# Substitutions in a nanobody against a RelE/ParE family toxin

The target is a type II toxin-antitoxin system RelE/ParE family toxin from Desulfovibrionaceae.

Target sequence: MSSVIEWSLPALDDLAEIAMWLRQEDAGLAEGMVRRIFASAELLSPYPLAGRVGRVAGTRELVVRRSPYLLVYLVEEARVVVVRVLHERKDWPGPDNSDAP

Starting nanobody, numbered sequentially along the chain: EVQLLESGGGEVQPGGSLRLSCAASGFTISKTWMSWYRQAPGKQREWVSTITTRGSALYAESVKGRFTISRDNAKNTLYLQMSSLRAEDTAVYYCAKMKKITIEMILGLPADLYWGQGTLVTVKP

Modelled complex:
């Protein structure tokens, strides 16, 4: 059984902001990166435990290959919920957990 | 019931400006992605701009730098400020609410949407 991949609103907002930032450099770069991030999330459908145990309890993290980004996600019955898309150097969650899902 | 009512369309000279409005009811616009699309005569409907729940704006390359999407959450109203208008901007403009947010919407591809009735913008030659 493959897990259904769902995207939270915060994760989609993250992705939109990444796309917007990259478009300042090159629209083709932005499109390519967005597609790569989505393709990486699709790998979690058959392999929901492929990411490492995340820094926030209950989450897992998957590094997006050939990019500075990682996915933060939850594994639930029959689905995977991507909760954030973060730059690898981002200080997340913030000091008071204000950025947590 | 979701309702979207566009207004503000009309005729304008090249280089002119218009502000489109979309009054929304049946949902809170700040809790979903809102978009503008347009359809020129004889063409398919195309994505123009999206505003995210955080208020970040995305634009099609053809309108970047000339159009600004915004919203007034107190009035539950979405706006599109259009400037430096060109003949190729002539179209019926539609306000849209996402039924489900997908990669297609981020990339400007067709998505499953609630639509308004549209407002016509005509840029005279």
């Amino acid at each position: 059984m493959s897990s259904v991949i769902e995207w939270s609103l915060p994760a989609l907002d993250d992705l939109a902001e990444i796309a917007m930032w990259l478009r300042q450099e090159d629209a083709g770069l932005a499109e390519g990166m967005v597609r790569r991030i989505f393709a990486s999330a699709e790998l979690l459908s058959p392999y929901p435990l492929a990411g490492r145990v995340g820094r926030v309890a209950g989450t897992r993290e998957l590094v997006v290959r050939r990019s500075p980004y990682l996915l933060v996600y939850l594994v639930e019955e029959a689905r995977v919920v991507v909760v954030r898309v973060l730059h690898e150097r981002k200080d997340w969650p913030g000091p008071d957990n204000s950025d947590a899902p | 019931e979701v309702q979207l009512l566009e207004s503000g369309g009309g005729e304008v000279q090249p280089g002119g400006s218009l502000r489109l409005s979309c009054a929304a009811s049946g949902f809170t616009i700040s809790k979903t992605w809102m978009s503008w699309y347009r359809q020129a005569p004889g063409k398919q409907r195309e994505w123009v701009s999206t505003i995210t729940t955080r208020g970040s704006a995305l634009y099609a390359e053809s309108v970047k730098g000339r159009f600004t999407i915004s919203r007034d959450n107190a009035k539950n109203t979405l706006y599109l400020q259009m400037s430096s208008l060109r003949a190729e901007d002539t179209a019926v403009y539609y306000c849209a609410k996402m039924k489900k947010i997908t990669i297609e919407m981020i990339l400007g591809l067709p998505a499953d949407l609630y639509w308004g009735q549209g407002t016509l913008v005509t840029v005279k030659p």

All structures and binding outcomes here are computer predictions, not measurements.

## Round 1: I103K and L113F

The pair is computed to be favorable, and the variant becomes the current lead. In CDR3, Ile103 rests against target Phe38, whereas Lys103 reaches both Phe38 and Trp7. Binder Leu107 also gains contact with that phenylalanine. Position 113 makes no lasting contact either way, though its share cannot be separated.

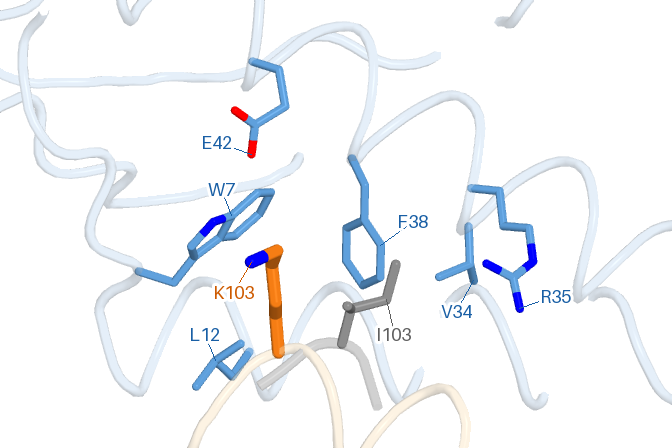
I103K near target Trp7 and Phe38, with the old side chain gray, the new one orange and target residues blue. These views use one predicted model apiece and draw its polar contacts as dashes; only those that persist from model to model count as bonds in the text.

## Round 2: K103M

Methionine is predicted to diminish binding, so lysine stays. Met103 keeps target Phe38 but loses Trp7, and binder Ile106 and Leu107 let go of target Ala16 and Phe38, respectively. Lysine may suit this aromatic pair because it combines a hydrocarbon stem with a positive tip, which ring faces attract.

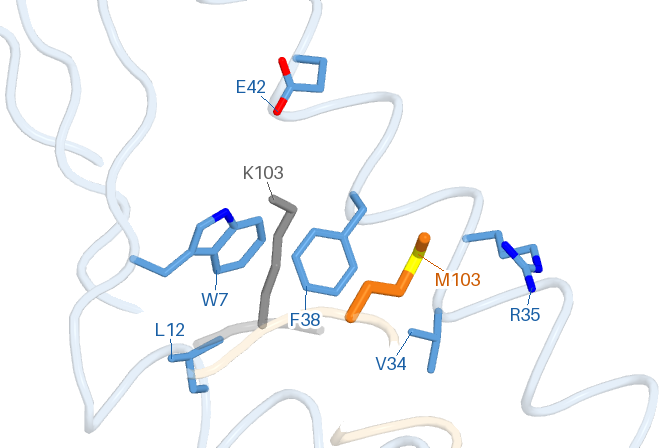
K103M beside target Trp7 and Phe38.

## Round 3: I101V

This variant is a better predicted binder and takes the lead. Val101 lies against target Leu9 and Leu12 just as isoleucine does. The shorter side chain may fit more easily, but the contacts do not explain the gain.

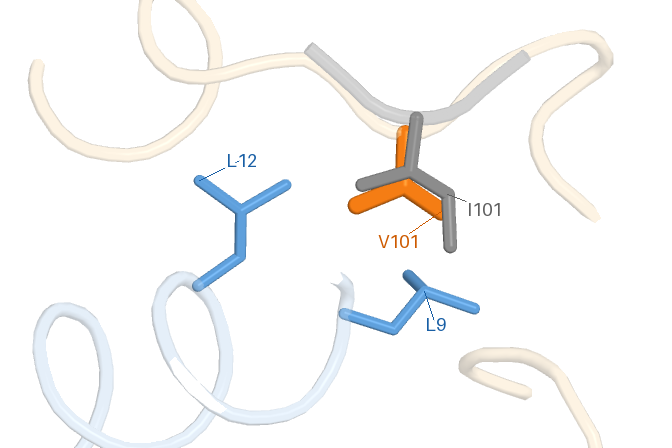
I101V with target Leu9 and Leu12.

## Round 4: R54H, L58V and T102V

The calculation strongly disfavors this set. In CDR2, Arg54 forms salt bridges with target Asp14 and Glu17; His54 instead hydrogen-bonds to Asp13 and Asp14. Val58 adds target Gln24 to its Met20 contact, and Val102 settles against target Leu12. The binder shifts, parting its Trp33 from target Leu12 and its Val101 from target Leu9. That disturbed packing may be the cost, but no single substitution can be blamed.

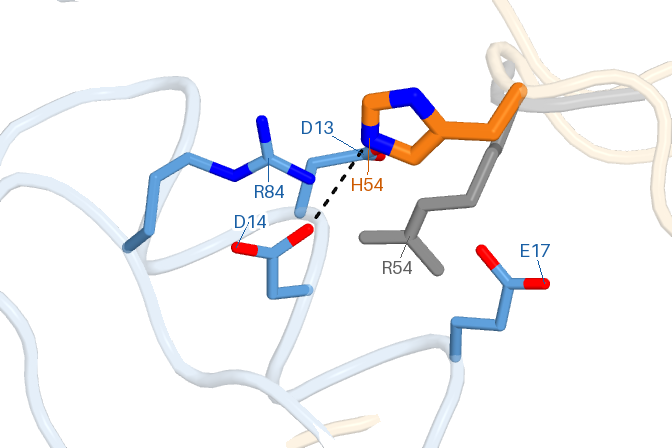
R54H near target Asp13, Asp14 and Glu17, with the old binder laid onto the new pose.

## Round 5: R54S, K103I and A111G

The result is a far poorer predicted binder and is dropped. It replaces the arginine facing the target's acidic patch and the lysine on its aromatic pair, while Gly111 may loosen CDR3. The variant cannot be placed reliably on the target, leaving the cause open.

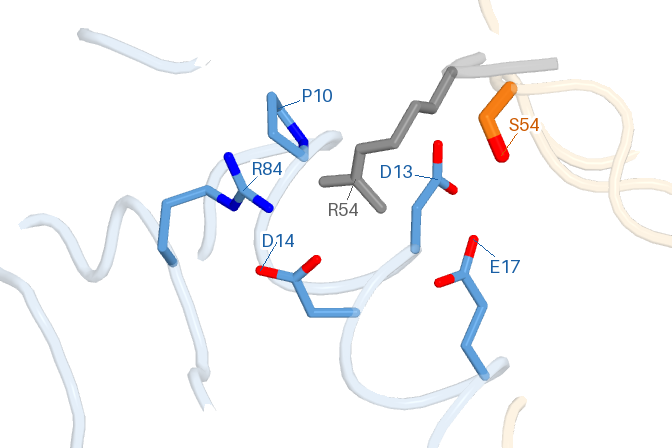
R54S with target Asp13, Asp14 and Glu17.

## Round 6: K31D, M98P and K103I

Together these are predicted to boost binding, and all enter the current lead. Ile103 retains target Trp7 and Phe38 and adds Leu12 and Leu15. Position 31 still only grazes target Leu9, and position 98 has no stable contact, though proline might stiffen CDR3. Binder Arg54 gains a salt bridge to target Asp13 as backbone hydrogen bonds to that aspartate disappear, and binder Ser56 meets target Met20. Credit belongs only to the set.

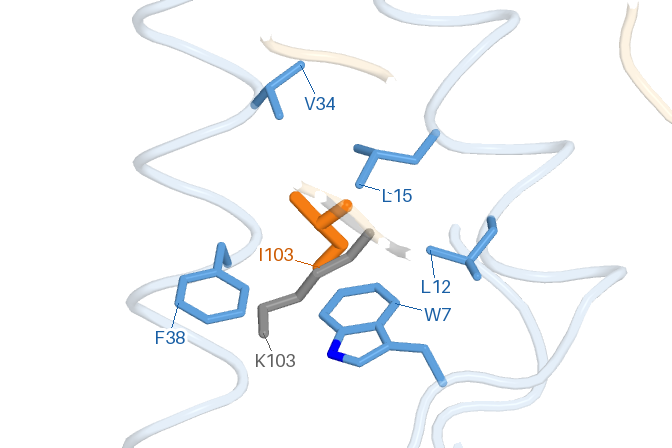
K103I among target Trp7, Leu12, Leu15 and Phe38.

## Round 7: T52K, T53H and I106D

This combination is computed to be highly unfavorable and yields no trustworthy pose. In the current lead, both threonines merely skim the target, while Ile106 nestles against target Leu15 and Ala16. Burying a carboxylate there is plausibly costly, although the bulkier residues at 52 and 53 could also interfere.

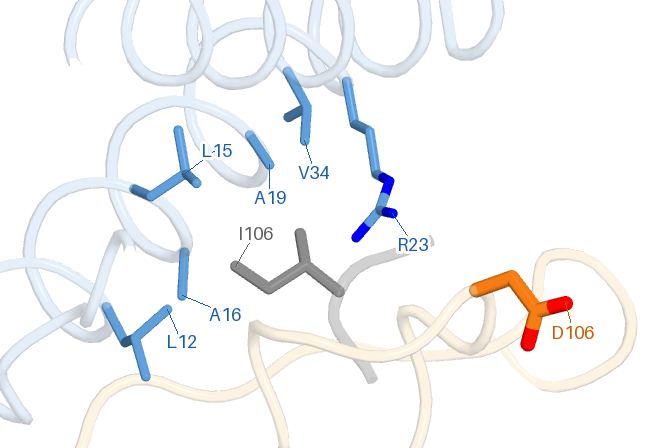
I106D laid onto the earlier design's pose, near target Leu15, Ala16 and Val34.

## Round 8: D31E

Predicted binding is essentially unchanged, and Asp31 stays. Either acid only brushes target Leu9, so the extra methylene apparently finds little to engage.

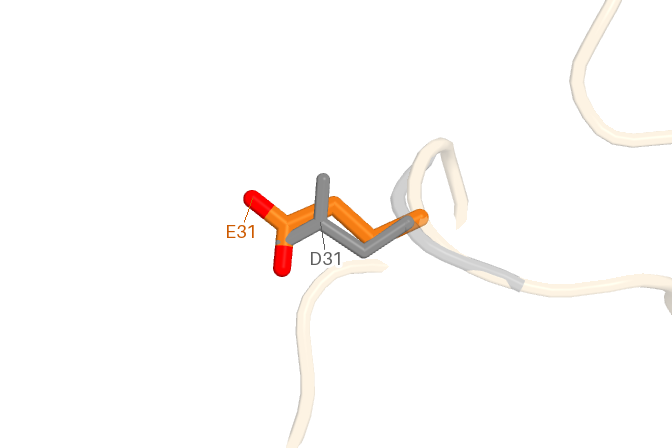
D31E, with no target residue close enough to draw.

## Round 9: D31K, A57T and M105G

These substitutions are disfavored by the calculation and set aside. Positions 31 and 57 lose glancing contacts with target Leu9 and Met20, respectively, and binder Ser56 also leaves Met20. Position 105 has no firm contact before or after, so any glycine effect is probably indirect, perhaps through loop flexibility.

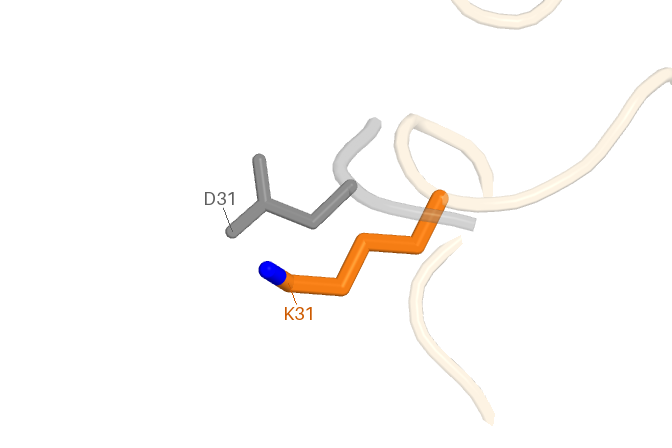
D31K, with no target residue within drawing range.

## Round 10: T53N

The change is computed to be neutral, so threonine remains. Asn53 turns two faint contacts into packing against target Leu9 and a hydrogen bond to Asp13. The cost of stripping water from these polar groups may cancel the benefit.

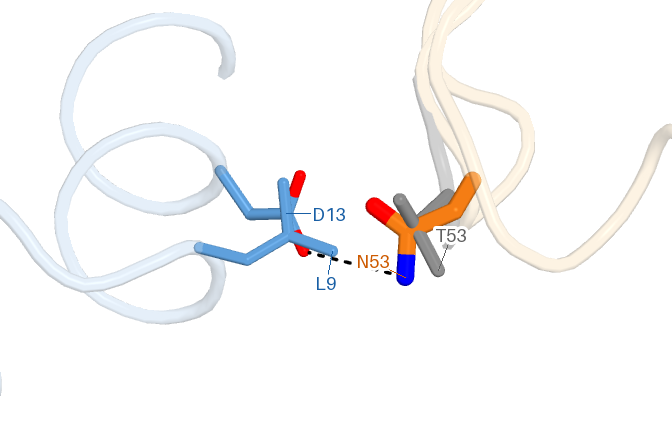
T53N beside target Leu9 and Asp13.

## Round 11: V101Y

Tyrosine makes a poorer predicted binder. Val101 touches target Leu9 and Leu12, but Tyr101 keeps only Leu9, and binder Ile103 loses target Trp7. A new hydrogen bond from binder Thr53 to target Asp13 does not compensate. The ring seems too large for this spot, and valine stays.

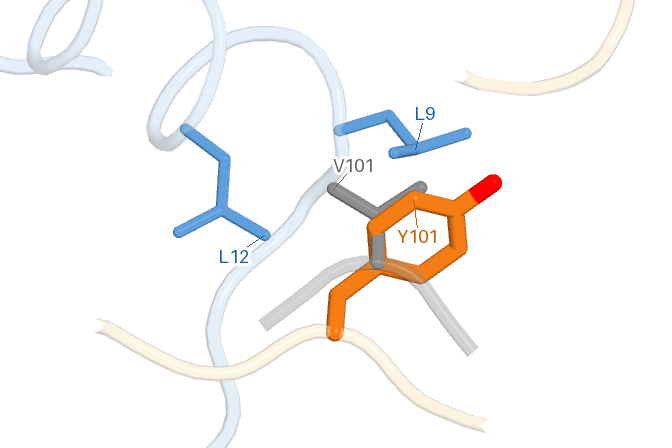
V101Y with target Leu9 and Leu12.

## Round 12: I103K

Lysine is predicted to boost binding greatly and joins the current lead. It gives up isoleucine's contacts with target Leu12 and Leu15 while keeping Trp7 and Phe38. Elsewhere, binder Leu58 gains target Ala19, and framework Glu61 reaches target Ala27. A cation near the rings may be worth more than broader hydrophobic contact. By inference, round 6 improves despite its isoleucine.

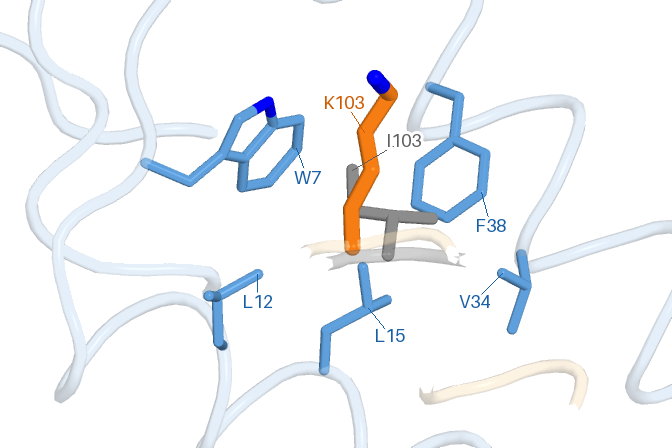
I103K among target Trp7, Leu12, Leu15 and Phe38.

## Round 13: L58F and L109Q

The pair is computed to be unfavorable and is not kept. Phe58 holds target Met20 but trades Ala19 for Ala16 and Glu17, while Gln109 loses a marginal contact with target Arg35. Binder Trp33 also slips off target Leu9, and binder Arg54 loses its bridge to target Asp13. The larger ring may be unsettling its neighbors, though its effect is not isolated.

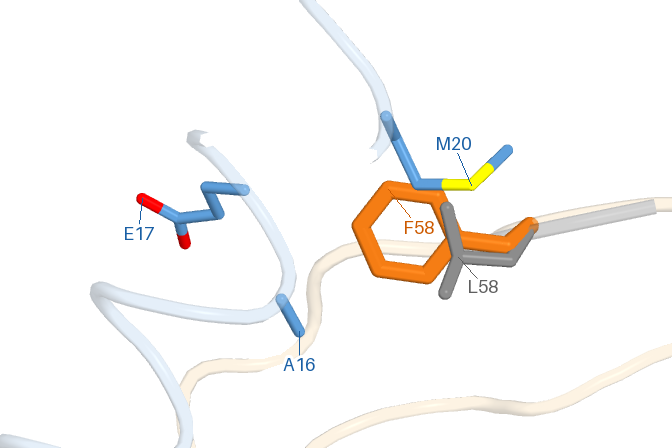
L58F near target Ala16, Glu17 and Met20, with the old binder laid onto the new pose.

## Round 14: R54V

The calculation rates this about level with the current lead, which keeps arginine. Val54 forfeits salt bridges to target Asp13, Asp14 and Glu17 and a hydrogen bond to the Pro10 backbone, retaining only packing against Asp13. In possible compensation, it removes a positive charge near target Arg84, and binder Thr53 engages target Leu9 and Asp13.

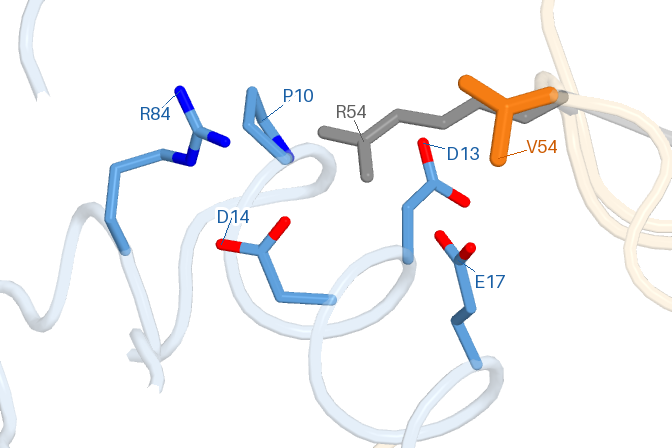
R54V with target Asp13, Asp14, Glu17 and Arg84.

## Round 15: T102Y

Computed binding hardly moves, and Thr102 is retained. Both side chains only graze target Leu12, suggesting that the added bulk lies mostly outside the interface.

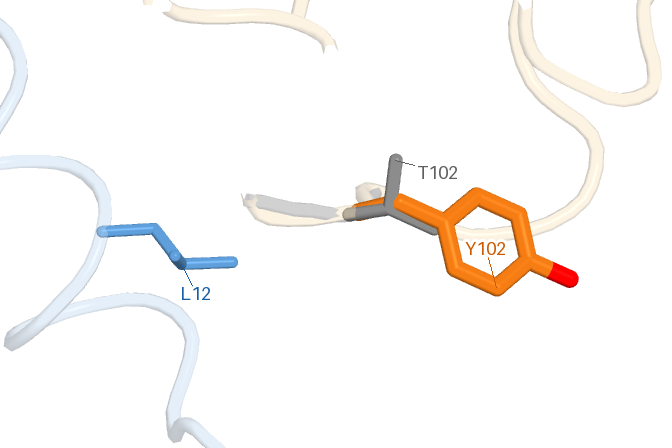
T102Y near target Leu12.

## Round 16: W33E and T102L

These two are predicted to diminish binding sharply, and no dependable complex emerges. In the current lead, Trp33 of CDR1 covers target Leu9, Leu12 and Ala16 and hydrogen-bonds to Asp13. Glutamate would remove that cover and bring like charges together. Since position 102 tolerates tyrosine, W33E is the likelier cause.

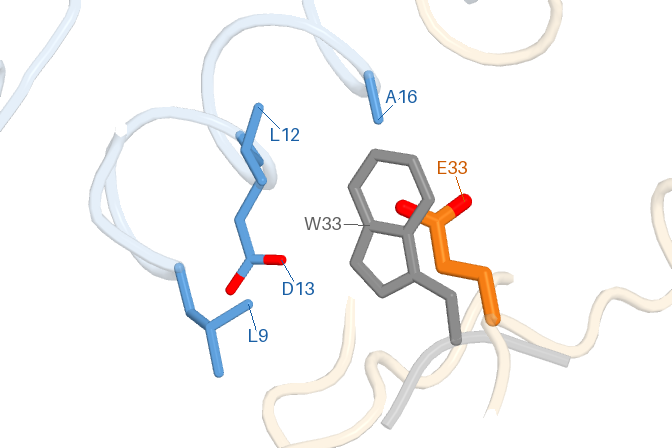
W33E with target Leu9, Leu12, Asp13 and Ala16.

## Round 17: S56A

Alanine gives a comparable predicted binder, and serine stays. Both lean on target Met20, so the hydroxyl appears dispensable. Binder Arg54 loses its hydrogen bond to target Pro10 and its bridge to Asp13 at no evident cost.

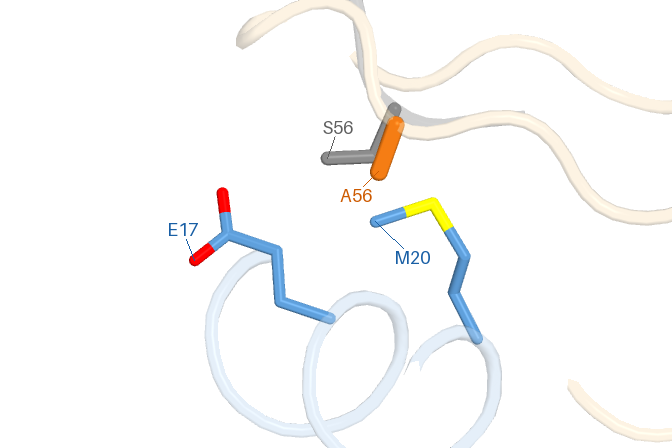
S56A beside target Glu17 and Met20.

## Round 18: T52S, L58F and I106H

This trio is heavily disfavored by the calculation. Ser52 gains a hydrogen bond to target Glu17, and Phe58 leaves target Ala19 to spread over Glu17, Met20, Trp21 and Gln24. His106 keeps target Ala16 and bonds to the Leu12 backbone, but abandons Leu15 and Val34. Binder Tyr59 and Glu61 detach from target Arg23 and Ala27, respectively. The new polar contacts seem a poor exchange for the lost packing.

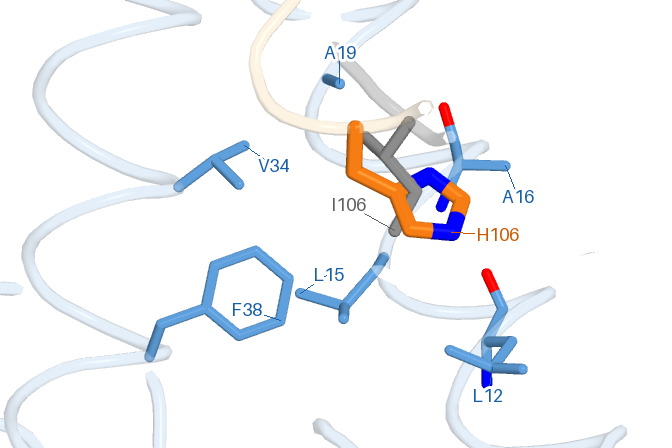
I106H among target Leu12, Leu15, Ala16 and Val34.

## Round 19: S56G, K103L and I106W

The variant is a much poorer predicted binder, so the current lead stands. Gly56 scarcely reaches target Met20, and Leu103 lacks lysine's charge and its contact with target Trp7. Trp106 adds target Ala19 and Phe38, yet binder Leu58, Tyr59 and Glu61 lose target Ala19, Arg23 and Ala27, respectively. The indole may wedge the surfaces apart, although losing Lys103 could account for much of the decline.

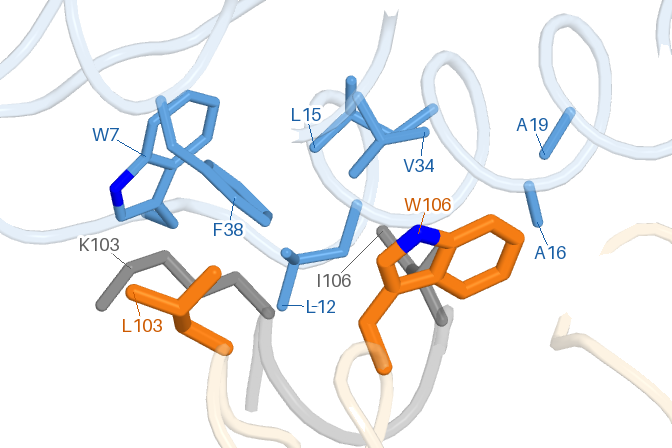
I106W and K103L near target Trp7, Leu15, Ala19, Val34 and Phe38.

## The final design

The best design is the lead from round 12. It carries K31D, M98P, I101V, I103K and L113F and is a far better predicted binder than the start, with a confidently modelled interface.

Final sequence: EVQLLESGGGEVQPGGSLRLSCAASGFTISDTWMSWYRQAPGKQREWVSTITTRGSALYAESVKGRFTISRDNAKNTLYLQMSSLRAEDTAVYYCAKPKKVTKEMILGLPADFYWGQGTLVTVKP

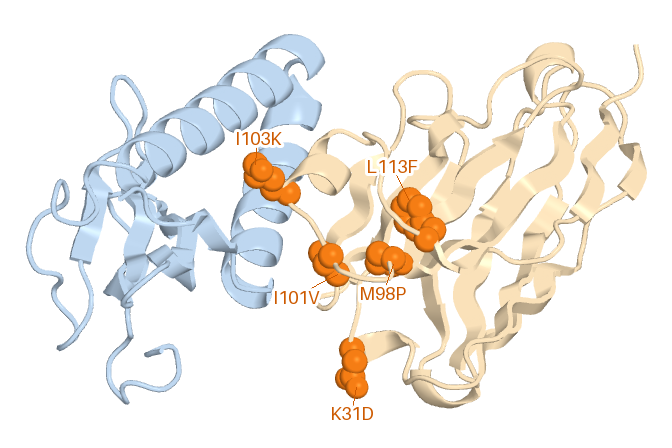
The final complex, with the target pale blue, the binder pale orange and side chains that differ from the start as orange spheres.

## What this target wants from a binder

The predictions favor closely fitted nonpolar side chains on the target's helices. Binder Trp33 and a small branched residue at 101 cover target Leu9 and Leu12, with the indole also bonding to Asp13. Binder Leu58 meets target Ala19 and Met20, binder Ile106 meets target Leu15, Ala16 and Val34, and binder Leu107 lies along target Glu31, Val34 and Arg35. The clearest preference is at binder position 103, where lysine outranks isoleucine and methionine beside target Trp7 and Phe38.

Single substitutions at binder positions 31, 53, 54, 56 and 102 leave predicted binding about level, even when hydrogen bonds or salt bridges come and go. The calculations discourage a bulky ring at 101 and, on evidence from combined substitutions only, an acid at 33, phenylalanine at 58, and charged, polar or oversized residues at 106.